Designing a nanobody against the arsenate reductase ArsC

Our target is ArsC from Sulfurimonas aquatica: MNVNKKVLLLCSDNSSLSIIAQAILTKYLSEIDFFSGATKKSKKIDANVIKSLSSHLLWRDEYNSKVYDQNPDINYDLVITLCDKSSKECPKSLSKSTQIQIEYDVPTKNSLSEIEQIIKEMKMELIPIVRNELSE

The starting binder is this nanobody: DVQLVESGGGLVQPGGSLRLSCAASGDIFSIALNGWYRQAPGKQRELVATILSDGDADYADSVKGRFTISRDNAKNTVYLQMNSLRPEDTAVYYCNAFVKMTDTGIVNYWGQGTLVTVSS

Backbone model:
């Protein structure tokens, strides 16, 4: 039985960037378990994020916005902070995991065009970077 | 720190070719991914091409078959060869690099941009 590698994706509120990243990475790197979370306080996932991910066949009903699980016994193989604020807020309970920052601009309006652009960028940039970081 | 400098932009007729260069300098452990973006006036930026350290490349559909990204790892330089240029390729072209620093961070650095104008 293979135990999949576990990757945590963090943003400050888990309402857009980290959900989008989780959906894309889960689809294209199916051998890895991707989780997402807010560093401090979660917000409801934006309706346009759900709509855009659904139109790309990336949405799964199990995705939700939550503060990341603070259990110190959870061991992530990689923690990725997706914005400058989340990297500065990274809690000590995650200090034992390898952490990297891969900075994306937080969408200001969560418009469908902004979310579509982020999806295109993450497909060409985030997937190959994450694949390479975990294969070493 | 890290700096990226683009060159090679200019004015060219439709059907012509240009080669853009982007040289990275500074404290670089490795470059995980290079990219080329473009932004036309009044439009959102768009990712044009990416290349990994092993040469694996990917392209936006709008430029596939006409543009080629390459990199020289010894010089920390990425290139964009642009052939069969069209007026709609007119934009400011930016390079970026996801640079792995000496330890754990991967930081995205951007160049200043170089203008490409395709006009008869």
């Amino acid at each position: 039985m293979n135990v999949n590698k576990k990757v945590l994706l963090l943003c400050s509120d888990n309402s857009s960037l980290s959900i989008i990243a989780q959906a894309i990475l889960t689809k294209y790197l199916s051998e890895i378990d991707f989780f997402s979370g807010a560093t401090k306080k979660s917000k409801k996932i934006d309706a346009n994020v759900i709509k855009s991910l659904s139109s790309h066949l990336l949405w799964r009903d199990e995705y939700n916005s939550k503060v990341y699980d603070q259990n110190p016994d959870i061991n992530y193989d990689l923690v990725i902070t997706l914005c400058d604020k989340s990297s500065k807020e990274c809690p000590k309970s995650l200090s034992k995991s390898t952490q990297i920052q891969i900075e994306y601009d937080v969408p200001t309006k969560n418009s469908l065009s902004e979310i579509e652009q982020i999806i295109k960028e993450m497909k060409m940039e985030l997937i190959p970077i994450v694949r390479n970081e975990l294969s070493e | 720190d890290v700096q990226l400098v683009e060159s090679g932009g200019g004015l060219v007729q439709p059907g012509g070719s240009l080669r853009l260069s982007c040289a990275a300098s500074g404290d670089i452990f490795s470059i995980a991914l290079n990219g080329w973006y473009r932004q036309a006036p009044g439009k959102q930026r768009e990712l044009v091409a990416t290349i990994l350290s092993d040469g694996d490349a990917d392209y936006a559909d709008s430029v596939k078959g006409r543009f080629t990204i390459s990199r020289d790892n010894a010089k920390n330089t990425v290139y964009l060869q642009m052939n069969s240029l069209r007026p709609e390729d007119t934009a400011v072209y930016y390079c970026n690099a996801f640079v792995k620093m000496t330890d754990t961070g991967i930081v995205n650095y951007w160049g200043q941009g170089t203008l490409v104008t395709v006009s008869s």

The site is a helical stretch of the target where the acidic E121, E125 and E133 lie among the nonpolar M124, P128 and I129, with a strand and loop nearby at residues 99 to 105. The nanobody meets it with its framework and all three CDR loops. We number each chain sequentially, without an antibody scheme. All structures and outcomes here come from computer prediction, and none has been checked by experiment.

Trial 1. We begin with L33→W in the binder's CDR1, where leucine rests against the target's E125, P128 and I129, and Y59→H in CDR2, where tyrosine grazes the target's M124. Predicted affinity decreases sharply. W33 loses P128, and H59 has no lasting contact. Tryptophan may be too bulky here, but either change could be responsible, and we keep neither.

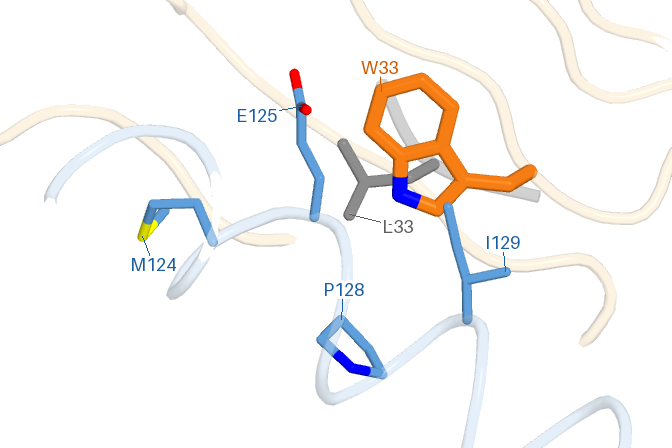
L33→W near the target's M124, E125, P128 and I129, with the old side chain gray, the new one orange and target residues blue. Only one of the repeated predictions is pictured each time, with dashes for its possible hydrogen bonds; the text counts only contacts that most of the models share.

Trial 2. V107→K and N108→H alter two CDR3 residues that have no steady hold on the target. The pair scores above the starting design, and both changes carry forward. H108 hydrogen-bonds to the backbone of the target's E103, K107 brushes Q101, and the binder's I106 now lies against the target's I100. CDR3 seems to gain a grip along the strand, though we cannot divide the credit.

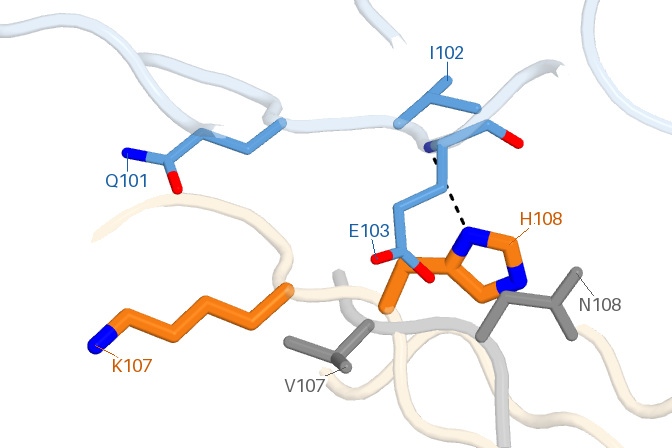
V107→K and N108→H beside the target's Q101, I102 and E103.

Trial 3. T104→S removes a methyl group from a CDR3 residue with no regular target contact. Predicted affinity is essentially unchanged. Serine finds no partner either, so the methyl probably matters little. We stay with threonine.

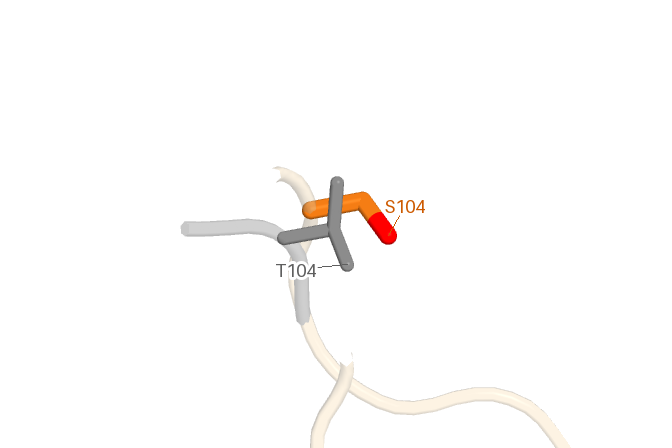
T104→S, with no target residue close enough to draw.

Trial 4. S53→P changes a CDR2 residue that makes no stable contact, while K100→R replaces a CDR3 lysine that forms salt bridges with the target's E133 and E136. Together they are expected to hurt badly. Arginine keeps only E133, and the binder's L47 loses the target's E121 and E125. Proline still makes no contact, but its constrained backbone could also disturb CDR2.

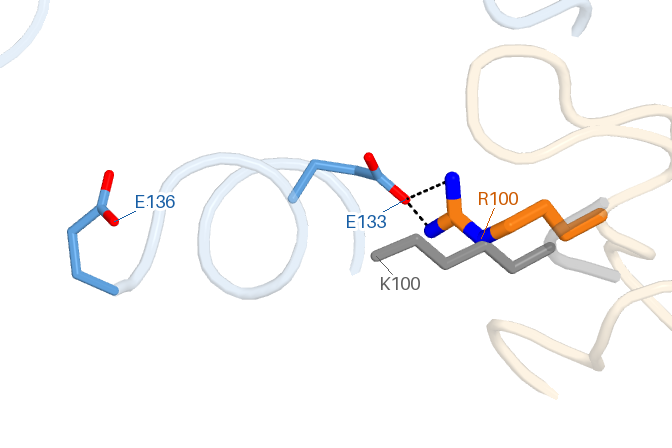
K100→R with the target's E133 and E136.

Trial 5. F98→L acts alone on a CDR3 ring that sits against the target's I102, E125 and I129. This variant is inferior by the score. Leucine keeps both isoleucines but loses E125, and the binder's R45 loses its bonds to the target's Q117 and E121. The broad ring probably fills this space more fully.

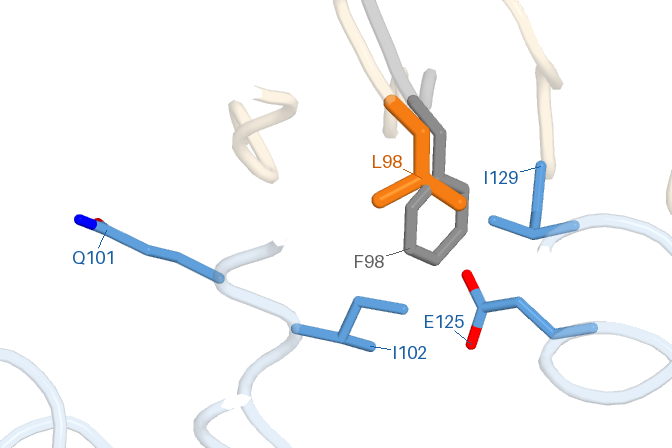
F98→L among the target's Q101, I102, E125 and I129.

Trial 6. Next come D58→I, at a CDR2 aspartate lying against the target's M124, and D103→R, at a CDR3 position without a steady partner. We expect a weaker binder than the best design so far. I58 still meets M124 and R103 finds nothing, but the pose shifts, costing the binder's R45 a salt bridge to the target's D105. Adding positive charge is evidently no guarantee, even against an acidic surface.

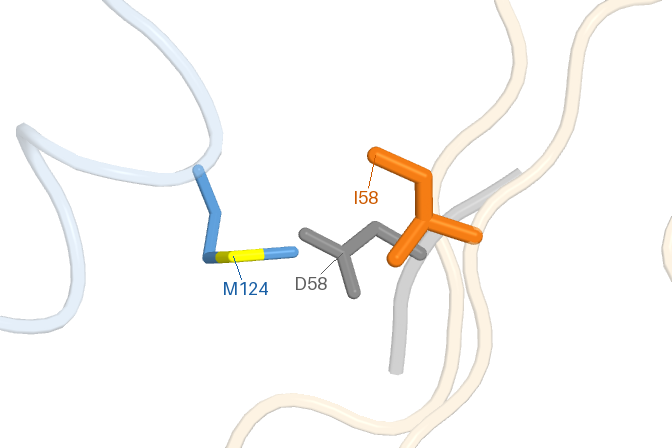
D58→I next to the target's M124.

Trial 7. D58→N neutralizes that same aspartate. With it, I106→V shortens a CDR3 residue that touches the target's I100 and pairs, backbone to backbone, with Q99 and Q101. The result scores far below the best design so far. Both new residues keep those contacts, while the binder's Y37 and L47 lose some packing on the helix. The local contacts do not explain so large a drop.

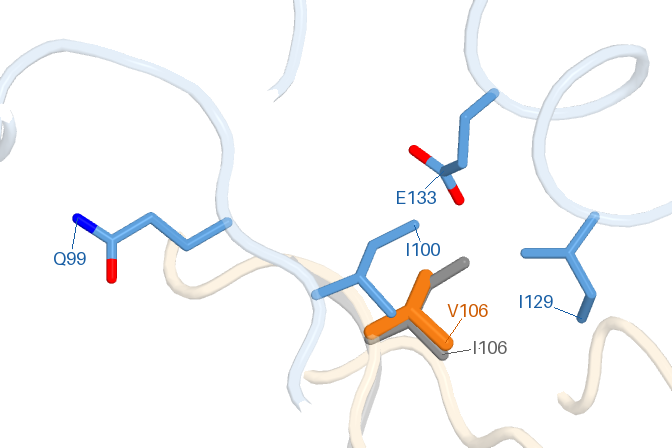
I106→V with the target's Q99, I100, I129 and E133.

Trial 8. In CDR2, T50→G removes a side chain that leans on the target's M124, and Y59→F takes the hydroxyl from a tyrosine just within its reach. Predicted affinity decreases. Neither new residue holds contact with M124, so leaving the methionine less covered is a plausible cause.

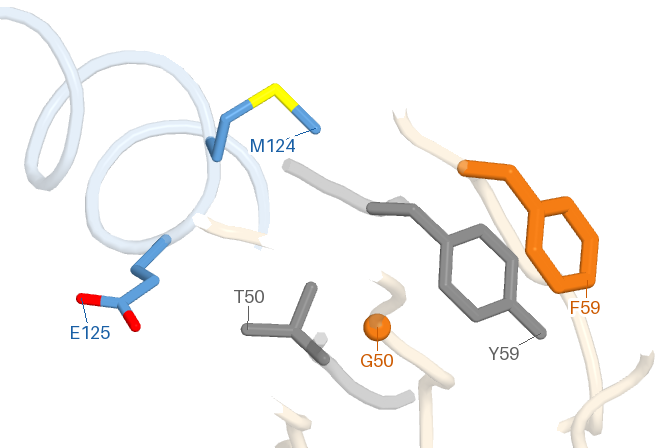
T50→G and Y59→F near the target's M124 and E125.

Trial 9. H108→K replaces the CDR3 histidine that hydrogen-bonds to the backbone of the target's E103. The two designs score about level. Lysine preserves that bond and adds a salt bridge to the target's E125, whose benefit may be offset by the cost of ordering a flexible chain. Histidine stays.

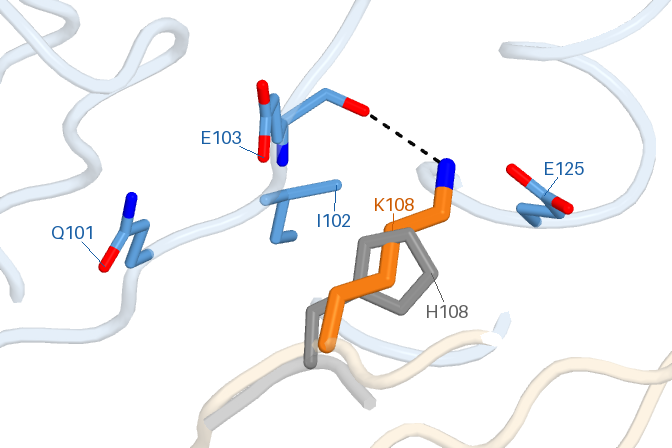
H108→K with the target's Q101, I102, E103 and E125.

Trial 10. L52→F enlarges the CDR2 residue resting on the target's P128, and Y59→N shrinks the tyrosine at the edge of M124. This is expected to be a much weaker binder. F52 still meets P128, but N59 has no steady contact, and the binder's T50 loses M124 too. The larger ring may displace the loop, or the tyrosine may have supported it.

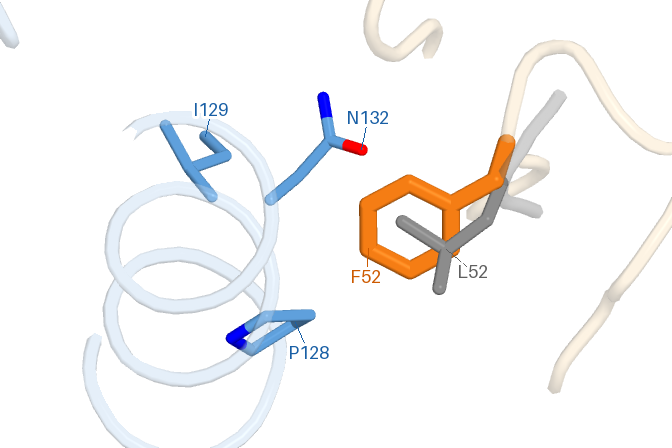
L52→F near the target's P128, I129 and N132.

Trial 11. F98→N puts a small polar amide where the binder's ring meets the target's I102, E125 and I129. Predicted affinity falls steeply, and no reliable pose emerges, so we cannot read new contacts. Taken with the milder loss for leucine, this suggests that position 98 needs both size and nonpolar surface.

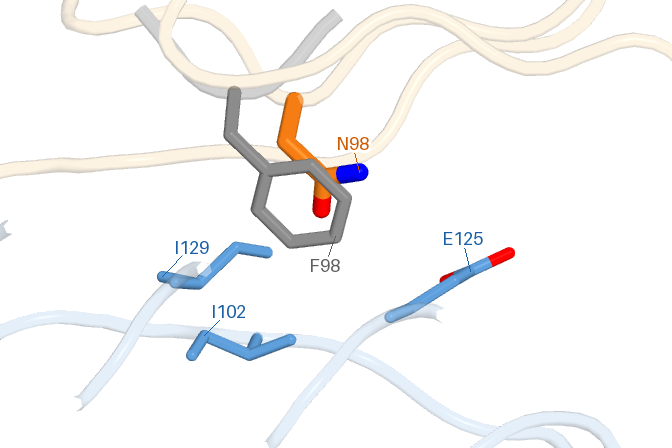
F98→N at the site of the target's I102, E125 and I129.

Trial 12. L33→I moves a branch in the CDR1 side chain touching the target's E125 and I129, and T50→L enlarges the CDR2 contact with M124. The pair is far inferior by the score, and the binder cannot be placed with confidence. Shape may matter as much as hydrophobicity here, but we cannot tell at which position.

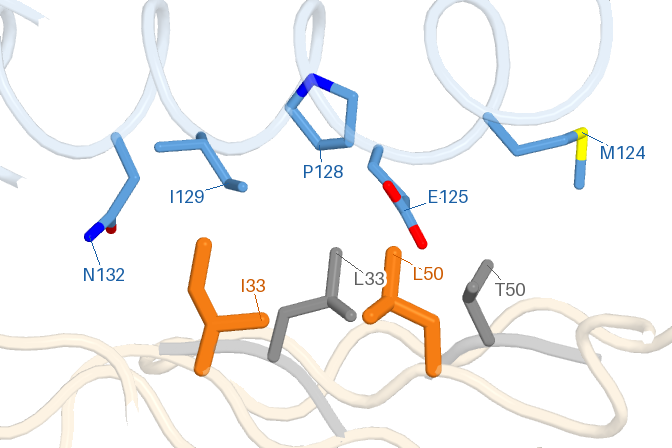
L33→I and T50→L with the target's M124, E125, P128, I129 and N132.

Trial 13. T50→K brings a charge to the binder's contact with the target's M124, and I106→F puts a ring where CDR3 pairs with Q99 and Q101 and touches I100. The combination is expected to hurt greatly. K50 keeps M124 and adds a hydrogen bond to its backbone, but F106 leaves the strand for the target's I129 and E133. The lost backbone pairing is a likely cost, though lysine may contribute.

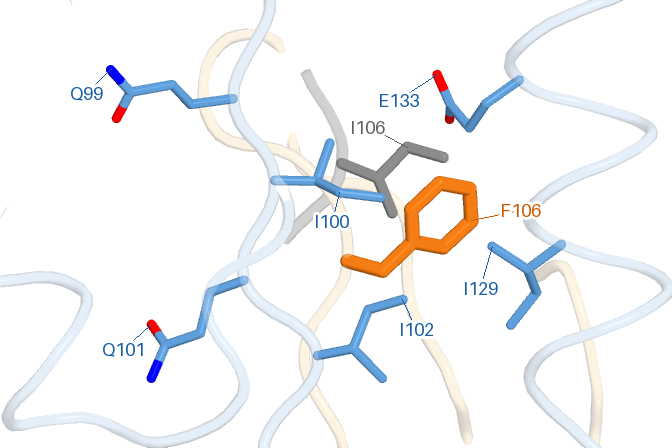
I106→F between the target's Q99 to I102 and its I129 and E133.

Trial 14. L33→G strips away the CDR1 side chain lying on the target's E125 and I129, while D58→E lengthens the CDR2 acid beside M124. The variant scores far below the best design so far, and its placement is too uncertain to interpret. Losing leucine's packing could explain this, but the longer acid is not ruled out.

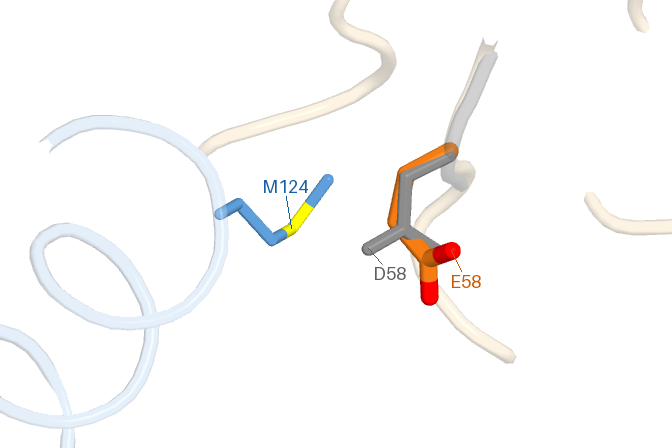
D58→E near the target's M124, with the variant laid onto the earlier design's pose.

Trial 15. N96→K changes a CDR3 asparagine that hydrogen-bonds to the target's E125. Predicted affinity increases, and we carry the lysine forward. The hydrogen bond becomes a salt bridge, the binder's Q44 picks up the target's S113 and Q117, and its F98 trades I102 for Y104. Charge pairing is the likely benefit. Since lysine at 108 reached the same glutamate without a gain, placement seems to matter.

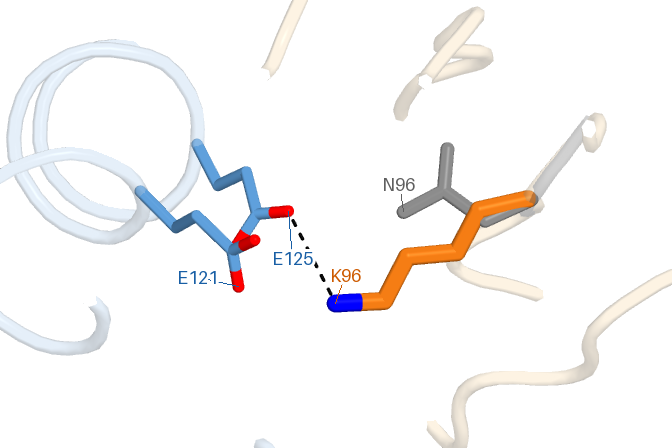
N96→K with the target's E121 and E125, the old binder laid onto the new pose.

Trial 16. A32→V enlarges a CDR1 alanine that only skims the target's I129. By the score, it is neither superior nor inferior. Valine does settle against I129, but perhaps adds little where the binder's L33 and F98 already cover that residue. We keep alanine.

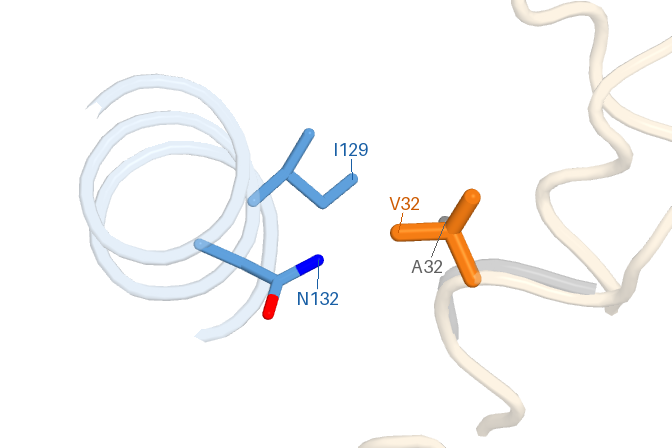
A32→V beside the target's I129 and N132.

Trial 17. T50→V swaps a hydroxyl for a methyl at the CDR2 contact with the target's M124, and G105→L adds a side chain where CDR3 lightly touches Q101. The pair is expected to help, and both changes stay. V50 keeps M124, L105 lies against Q101, and the binder's T104 gains a backbone hydrogen bond with Q101. Valine may suit the methionine while preserving threonine's shape, and leucine may steady the strand pairing, but neither is tested alone.

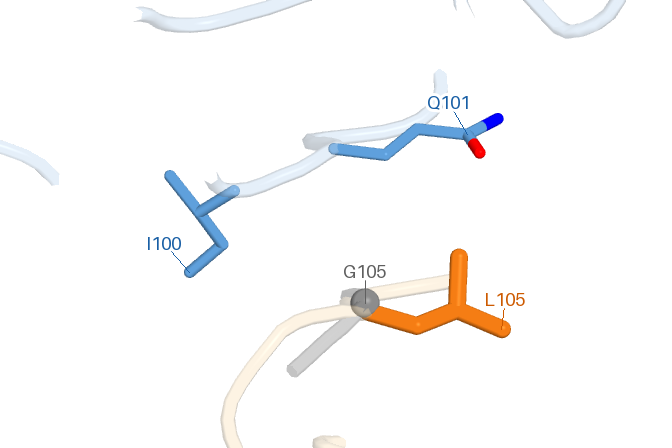
G105→L beside the target's I100 and Q101.

That gives us the best design overall, carrying T50→V, N96→K, G105→L, V107→K and N108→H. Its interface is modelled with confidence, and its predicted affinity is far above that of the start.

Here is its sequence: DVQLVESGGGLVQPGGSLRLSCAASGDIFSIALNGWYRQAPGKQRELVAVILSDGDADYADSVKGRFTISRDNAKNTVYLQMNSLRPEDTAVYYCKAFVKMTDTLIKHYWGQGTLVTVSS

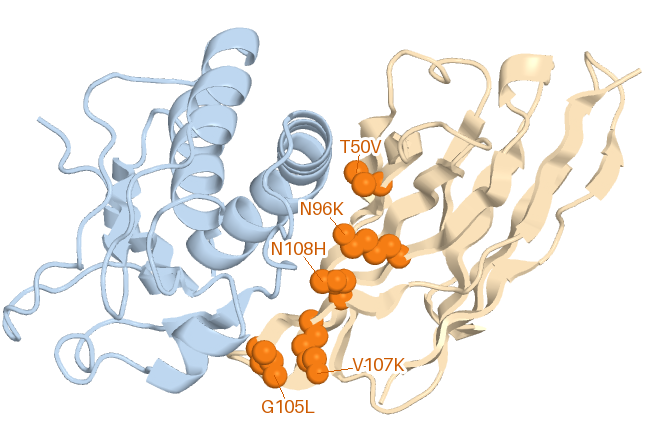
The final complex, with the target pale blue, the binder pale orange and the side chains that differ from the start as orange spheres.

So what does this target want? On the helix, the predictions favor well-placed positive charges: the binder's K96 against the target's E125, R45 against E121 and K100 against E133, with the binder's Y37 also hydrogen-bonding to E125. They favor fitted nonpolar side chains alongside, with the binder's L33 and F98 on the target's I129, L47 and V50 on M124, and L52 on P128. Along the target's I100 to E103, they favor a CDR3 that pairs through its backbone, with nonpolar L105 and I106 for packing and histidine, or in the one comparison made lysine, at 108 for hydrogen bonding.

The clearest thing to avoid is a smaller or polar residue at the binder's position 98. The predictions also disfavor every variant altering its L33, L52, D58, Y59, K100 or I106, and those with glycine, leucine or lysine at 50, although all of these come in pairs, leaving individual blame uncertain.